The target is a DUF1722 domain-containing protein.

Target sequence: METNNKRALCQQLWARNKYLVLSHSSNIYNEIRQYLKNEEVEVSQVQEKIDRACQIPEHRGQICNAFQHIWGYFKKKATDAERKDYMFLLERYHSGHATKEDLIAKTRELLDRYPNTYLQHSKLLKGDSHETLA

Starting binder sequence: SEYDENEDISGKTLEELEVVAKKAARKTMNLLFESLKAAKRAKKILKKLIKKLKKVPLPAKDLRKLLNRVRFLLSLVKKQIKDYENQ

All structures and binding changes described here are computed predictions, and none has been checked by experiment.

What does the swap F33Y do in the binder's first helix? It is predicted to be deleterious. F33 rests against the target's R83, K84 and M87, whose long side chains offer plenty of nonpolar surface to a ring. Tyrosine adds only a hydroxyl, which may be awkward to accommodate there, but the mutant has no reliable bound structure to confirm that. The starting sequence remains the working design, the best so far and the basis for the next mutant.

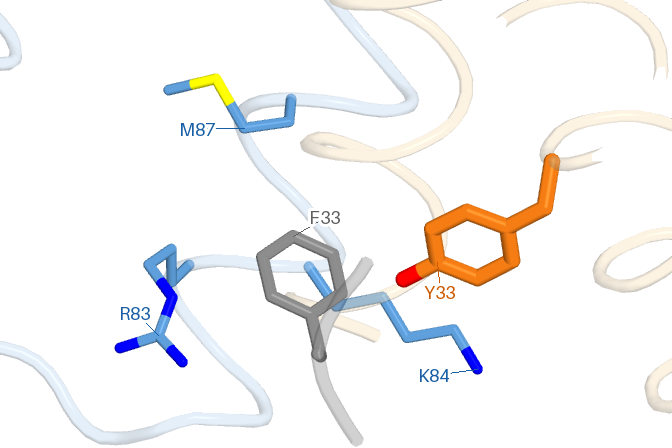
F33Y is overlaid on the earlier design's pose near target R83, K84 and M87, with the old side chain in gray, the new one in orange and target residues in blue. In every panel, a dashed line is a polar contact in that particular model; the description keeps to bonds found in a majority of the models.

How does D83L, in the binder's third helix, fare? The modelled interaction gets weaker. The binder's D83 lies against the target's K75 and forms a salt bridge with it, a pairing of opposite charges. Leucine has no charge to offer, so losing that bridge is the likely cause, although the mutant's position on the target is uncertain.

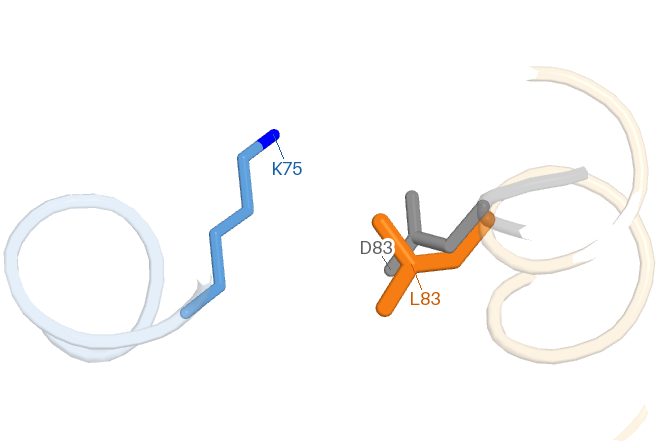
The binder's D83L swap is shown beside target K75.

What about L73H, also in the third helix? This swap is predicted to be deleterious. L73 leans on the target's E91, and histidine replaces it with a rigid, more polar ring. The ring may fit poorly, but with no trustworthy pose its contacts are unknown.

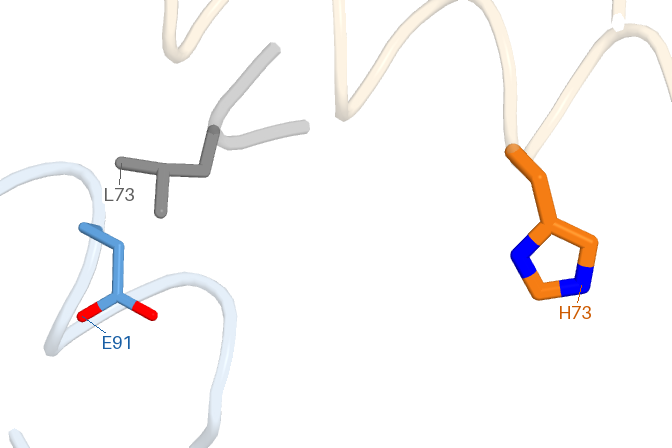
L73H is superimposed on the earlier design's pose next to target E91.

Does F33M change the picture in the first helix? The prediction is neutral. Methionine keeps the contact with the target's R83 but gives up those that phenylalanine makes with K84 and M87. The contacts don't explain why this costs so little, though the result suggests that an aromatic ring is not essential. The working design keeps F33.

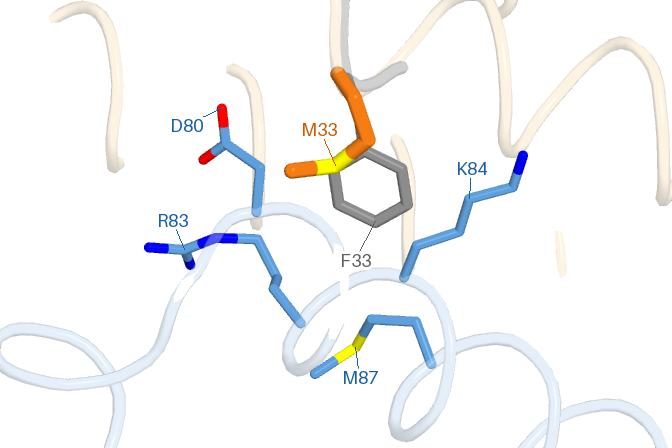
F33M appears with target D80, R83, K84 and M87.

What happens with N68Q in the third helix? Modelled binding stays about the same. Asparagine only grazes the target's H94, and glutamine, which carries the same amide on a longer arm, does no more. The swap is not kept.

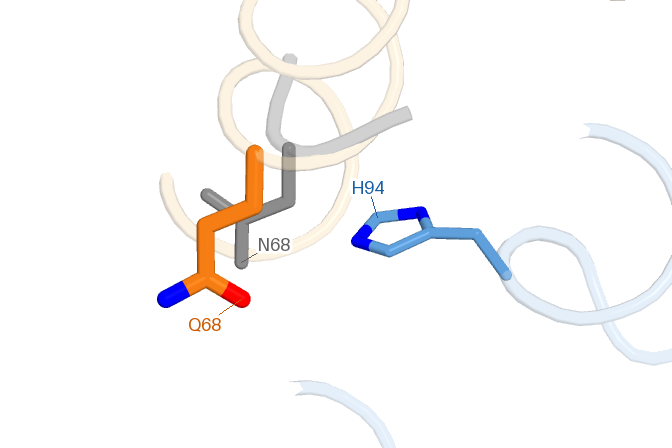
N68Q is drawn alongside target H94.

And L32M, in the first helix? This one is predicted to be beneficial. Neither leucine nor methionine makes a consistent contact with the target in this comparison, so the contacts leave the gain unexplained. A flexible, unbranched side chain might help the helix settle, but that is a guess. M32 becomes part of the working design.

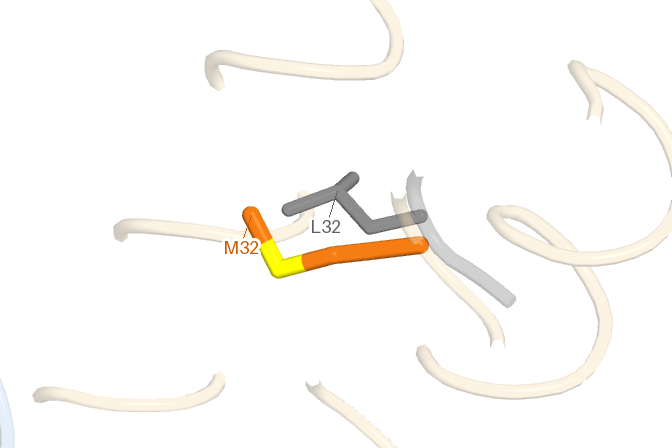
L32M is shown with no target residue near enough to draw.

How does L73H behave with M32 in place? The modelled interaction gets much weaker. Histidine again replaces a leucine that touches the target's E91, and again the mutant cannot be placed with confidence. Seeing a loss in both backgrounds suggests that histidine itself suits this spot poorly.

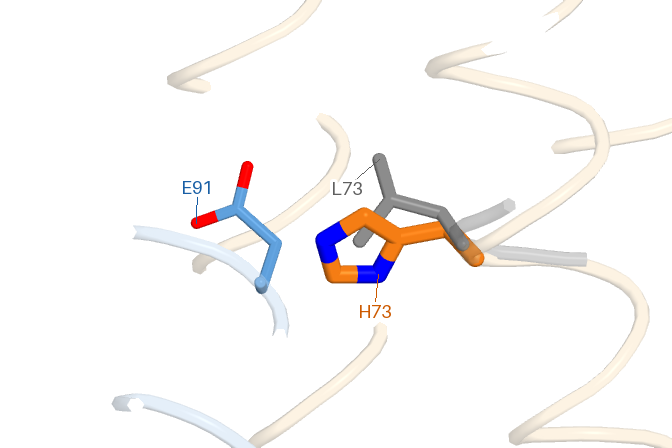
L73H is seen close to target E91.

What does L73A do at the same position? It is predicted to be strongly beneficial. Leucine's contact with the target's E91 disappears, and alanine makes no lasting contact in its place. Taken with the histidine results, this suggests that space is limited here and that a small side chain lets the surrounding surfaces fit together better. Alanine also favors helix formation. A residue can evidently touch the target without being the best choice for its position, and A73 joins M32 in the working design.

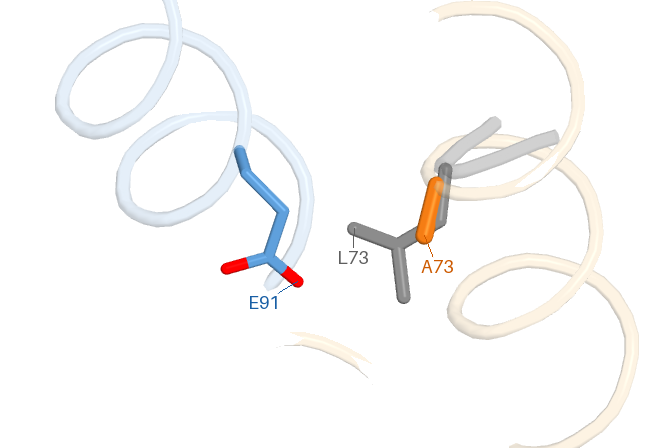
L73A is pictured with target E91.

Where does M29I, in the first helix, take the design? The modelled interaction gets stronger. Isoleucine sits against the target's M87, F88 and E91, just as methionine does. The new contacts are nearby, where the binder's A25, R26 and N30 now pack against the target's E91, F88 and K84, respectively. The stiffer isoleucine, which branches right next to the backbone, may seat this stretch of helix more snugly. I29 is carried forward with M32 and A73.

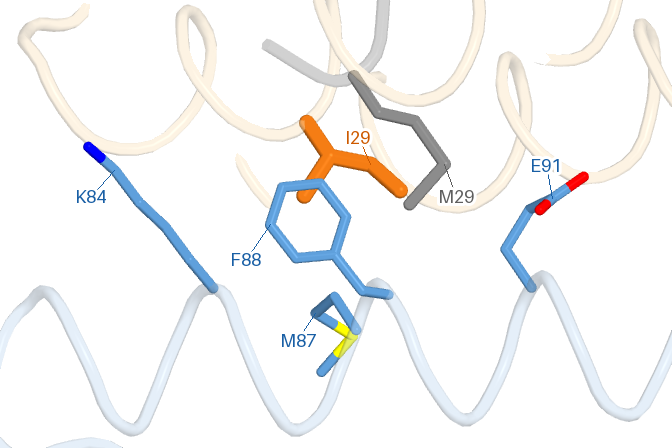
M29I is shown among target K84, M87, F88 and E91.

What is the effect of R69H in the third helix? It comes out as deleterious in the prediction. R69 forms a salt bridge with the target's E91 and lies against S95. Histidine keeps the S95 contact, packs against the target's H94 and hydrogen bonds to both its side chain and its backbone, but the bridge is gone. The new bonds apparently do not make up for arginine's reach and positive charge, so R69 stays.

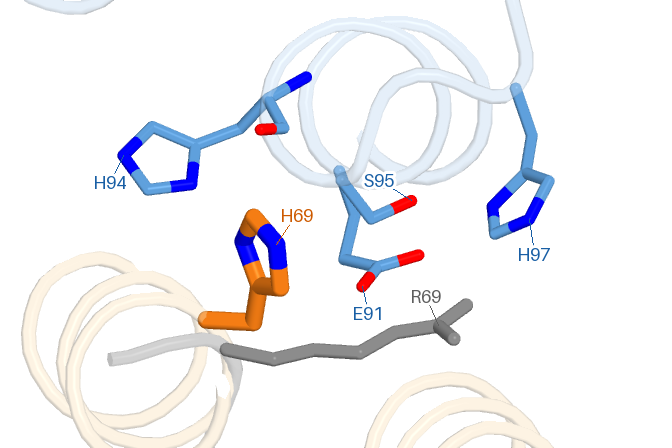
R69H appears beside target E91, H94, S95 and H97.

Does D83E, farther along that helix, make a difference? It is predicted to be neutral. Glutamate preserves the salt bridge to the target's K75 and adds some packing against it. Set beside the leucine mutant, this suggests that negative charge matters more here than exact length. The working design retains D83.

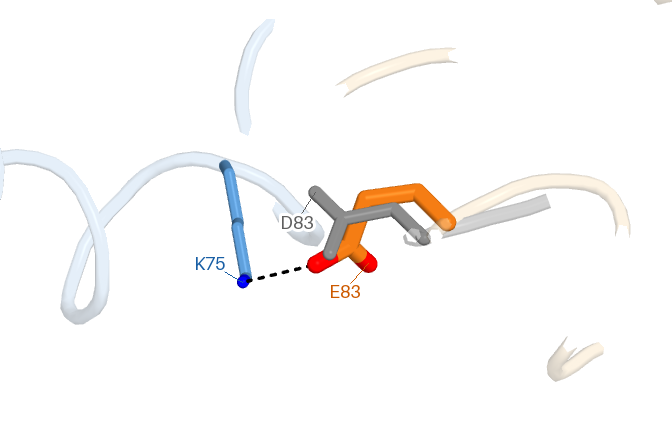
D83E is drawn next to target K75.

How does I29L compare with the working design? Predicted binding weakens. Leucine still reaches the target's F88 and E91 but no longer meets M87. Elsewhere, the binder's N30 loses its packing against target K84, and the binder's L76 loses target M87. Leucine and isoleucine have the same atoms and differ in where they branch, so shape seems to matter beyond simple hydrophobicity. I29 stays.

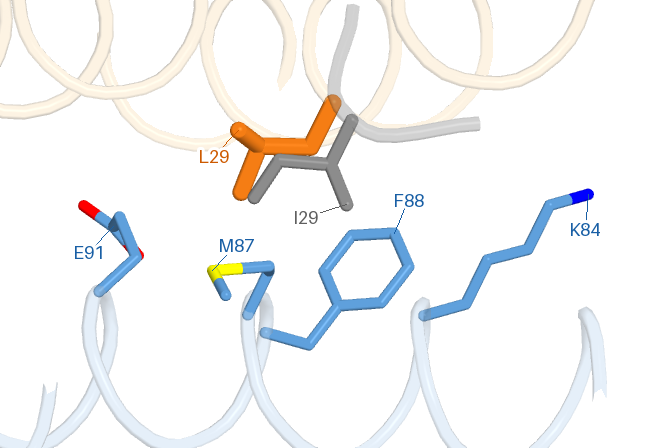
I29L is seen with target K84, M87, F88 and E91.

What comes of N68T in the third helix? The modelled interaction is essentially unchanged. Threonine, like asparagine and glutamine, merely brushes the target's H94. The position seems to lie at the rim of the interface, where these polar side chains are interchangeable, and N68 is left in place.

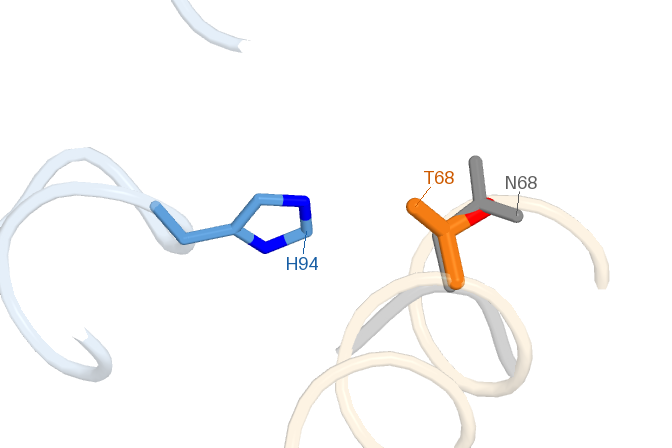
N68T is pictured near target H94.

What about F72S, a helical turn away? The swap is predicted to be strongly deleterious. F72 nestles among the target's C64, L90, E91 and H94, spreading its ring across them. Small, polar serine could cover little of that surface, which probably accounts for the loss, though no dependable bound structure emerges for the mutant.

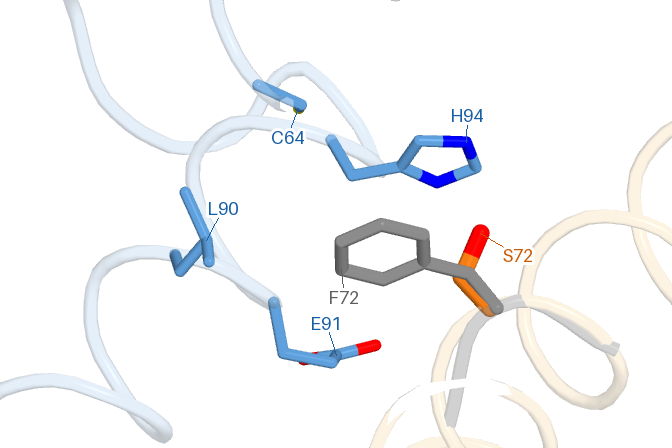
F72S is laid over the earlier design's pose with target C64, L90, E91 and H94.

How does the binder respond to P57K, in one of its loops? The computed effect is neutral. Neither proline nor lysine keeps up any contact with the target, which may be why trading a rigid ring for a flexible, charged chain matters so little. The swap is not adopted.

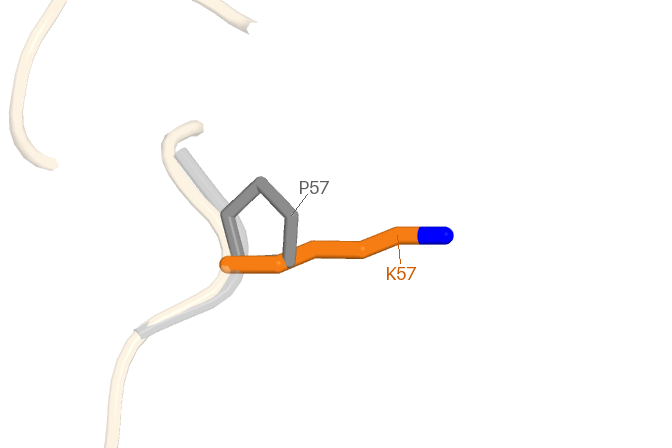
P57K is shown without target residues, as none lies close enough.

What follows from M32R in the first helix? The modelled interaction becomes far weaker. Although M32 had no consistent partner when it was introduced, in the current working design it rests on the target's M87. Arginine would bring a charge to that nonpolar contact, a plausible reason for the drop, but the mutant's pose is too uncertain to tell.

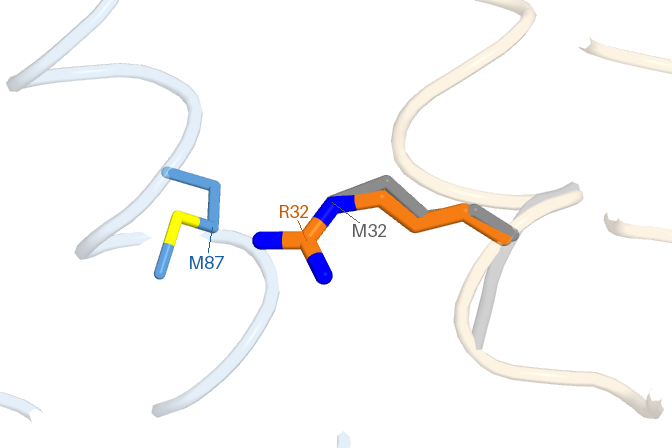
M32R is overlaid on the earlier design's pose beside target M87.

How does L76Y play out in the third helix? The prediction is strongly deleterious. L76 also lies against the target's M87. Tyrosine is bulkier and ends in a polar hydroxyl, so it may crowd a space that leucine fits well. Its own contacts cannot be read, because the mutant settles into no convincing bound arrangement.

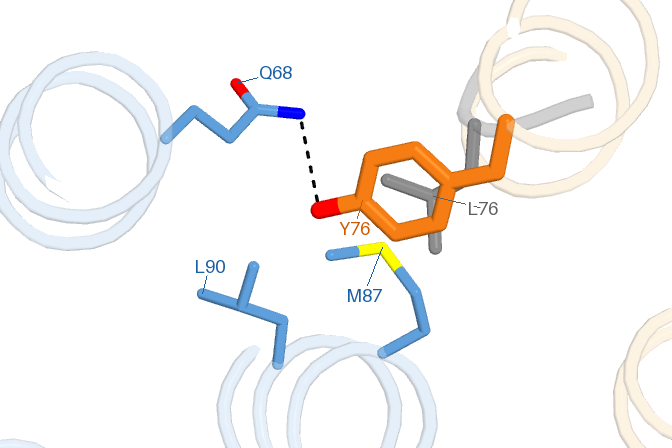
L76Y appears with target Q68, M87 and L90.

And what does L76N do there? Modelled binding gets weaker. Asparagine makes a hydrogen bond to the target's Q68 but gives up leucine's contact with M87, while the binder's I29 gains target K84 and loses target E91. The polar bond seems a poor exchange for nonpolar packing. Together with the tyrosine result, this points to a medium-sized hydrophobic side chain, and L76 is retained.

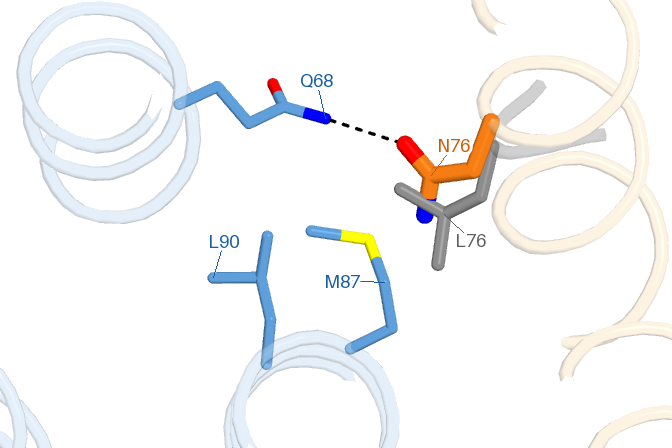
L76N is drawn among target Q68, M87 and L90.

The best design overall carries M29I, L32M and L73A. It is predicted to bind far more strongly than the starting sequence, and its interface is modelled with confidence.

Final binder sequence: SEYDENEDISGKTLEELEVVAKKAARKTINLMFESLKAAKRAKKILKKLIKKLKKVPLPAKDLRKLLNRVRFALSLVKKQIKDYENQ

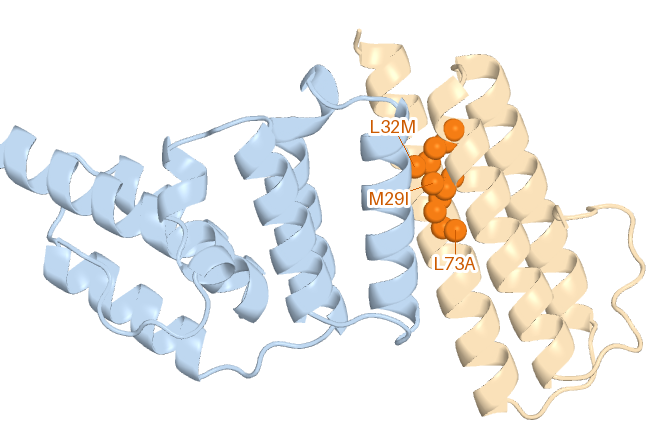
The whole final complex is shown with the target in pale blue, the binder in pale orange and the side chains changed by M29I, L32M and L73A as orange spheres.

So what does this target want from a binder? The predictions favor nonpolar side chains from the binder's first and third helices gathered around the target's M87 and its neighbors. On the binder, that means isoleucine rather than methionine or leucine at 29, methionine at 32, phenylalanine or methionine at 33, and leucine at 76. The large ring of F72 covers the adjoining target surface around L90 and H94, while position 73 does best with a small alanine.

Around this core, the predictions favor matched charges: the binder's R69 for the target's E91, and aspartate or glutamate at binder position 83 for the target's K75. Binder positions 57 and 68 tolerate the swaps tried. The modelled results argue against removing either salt bridge, putting histidine at 73 or tyrosine at 33 or 76, and bringing charged or small polar side chains into the nonpolar core, as with arginine at 32, serine at 72 and asparagine at 76.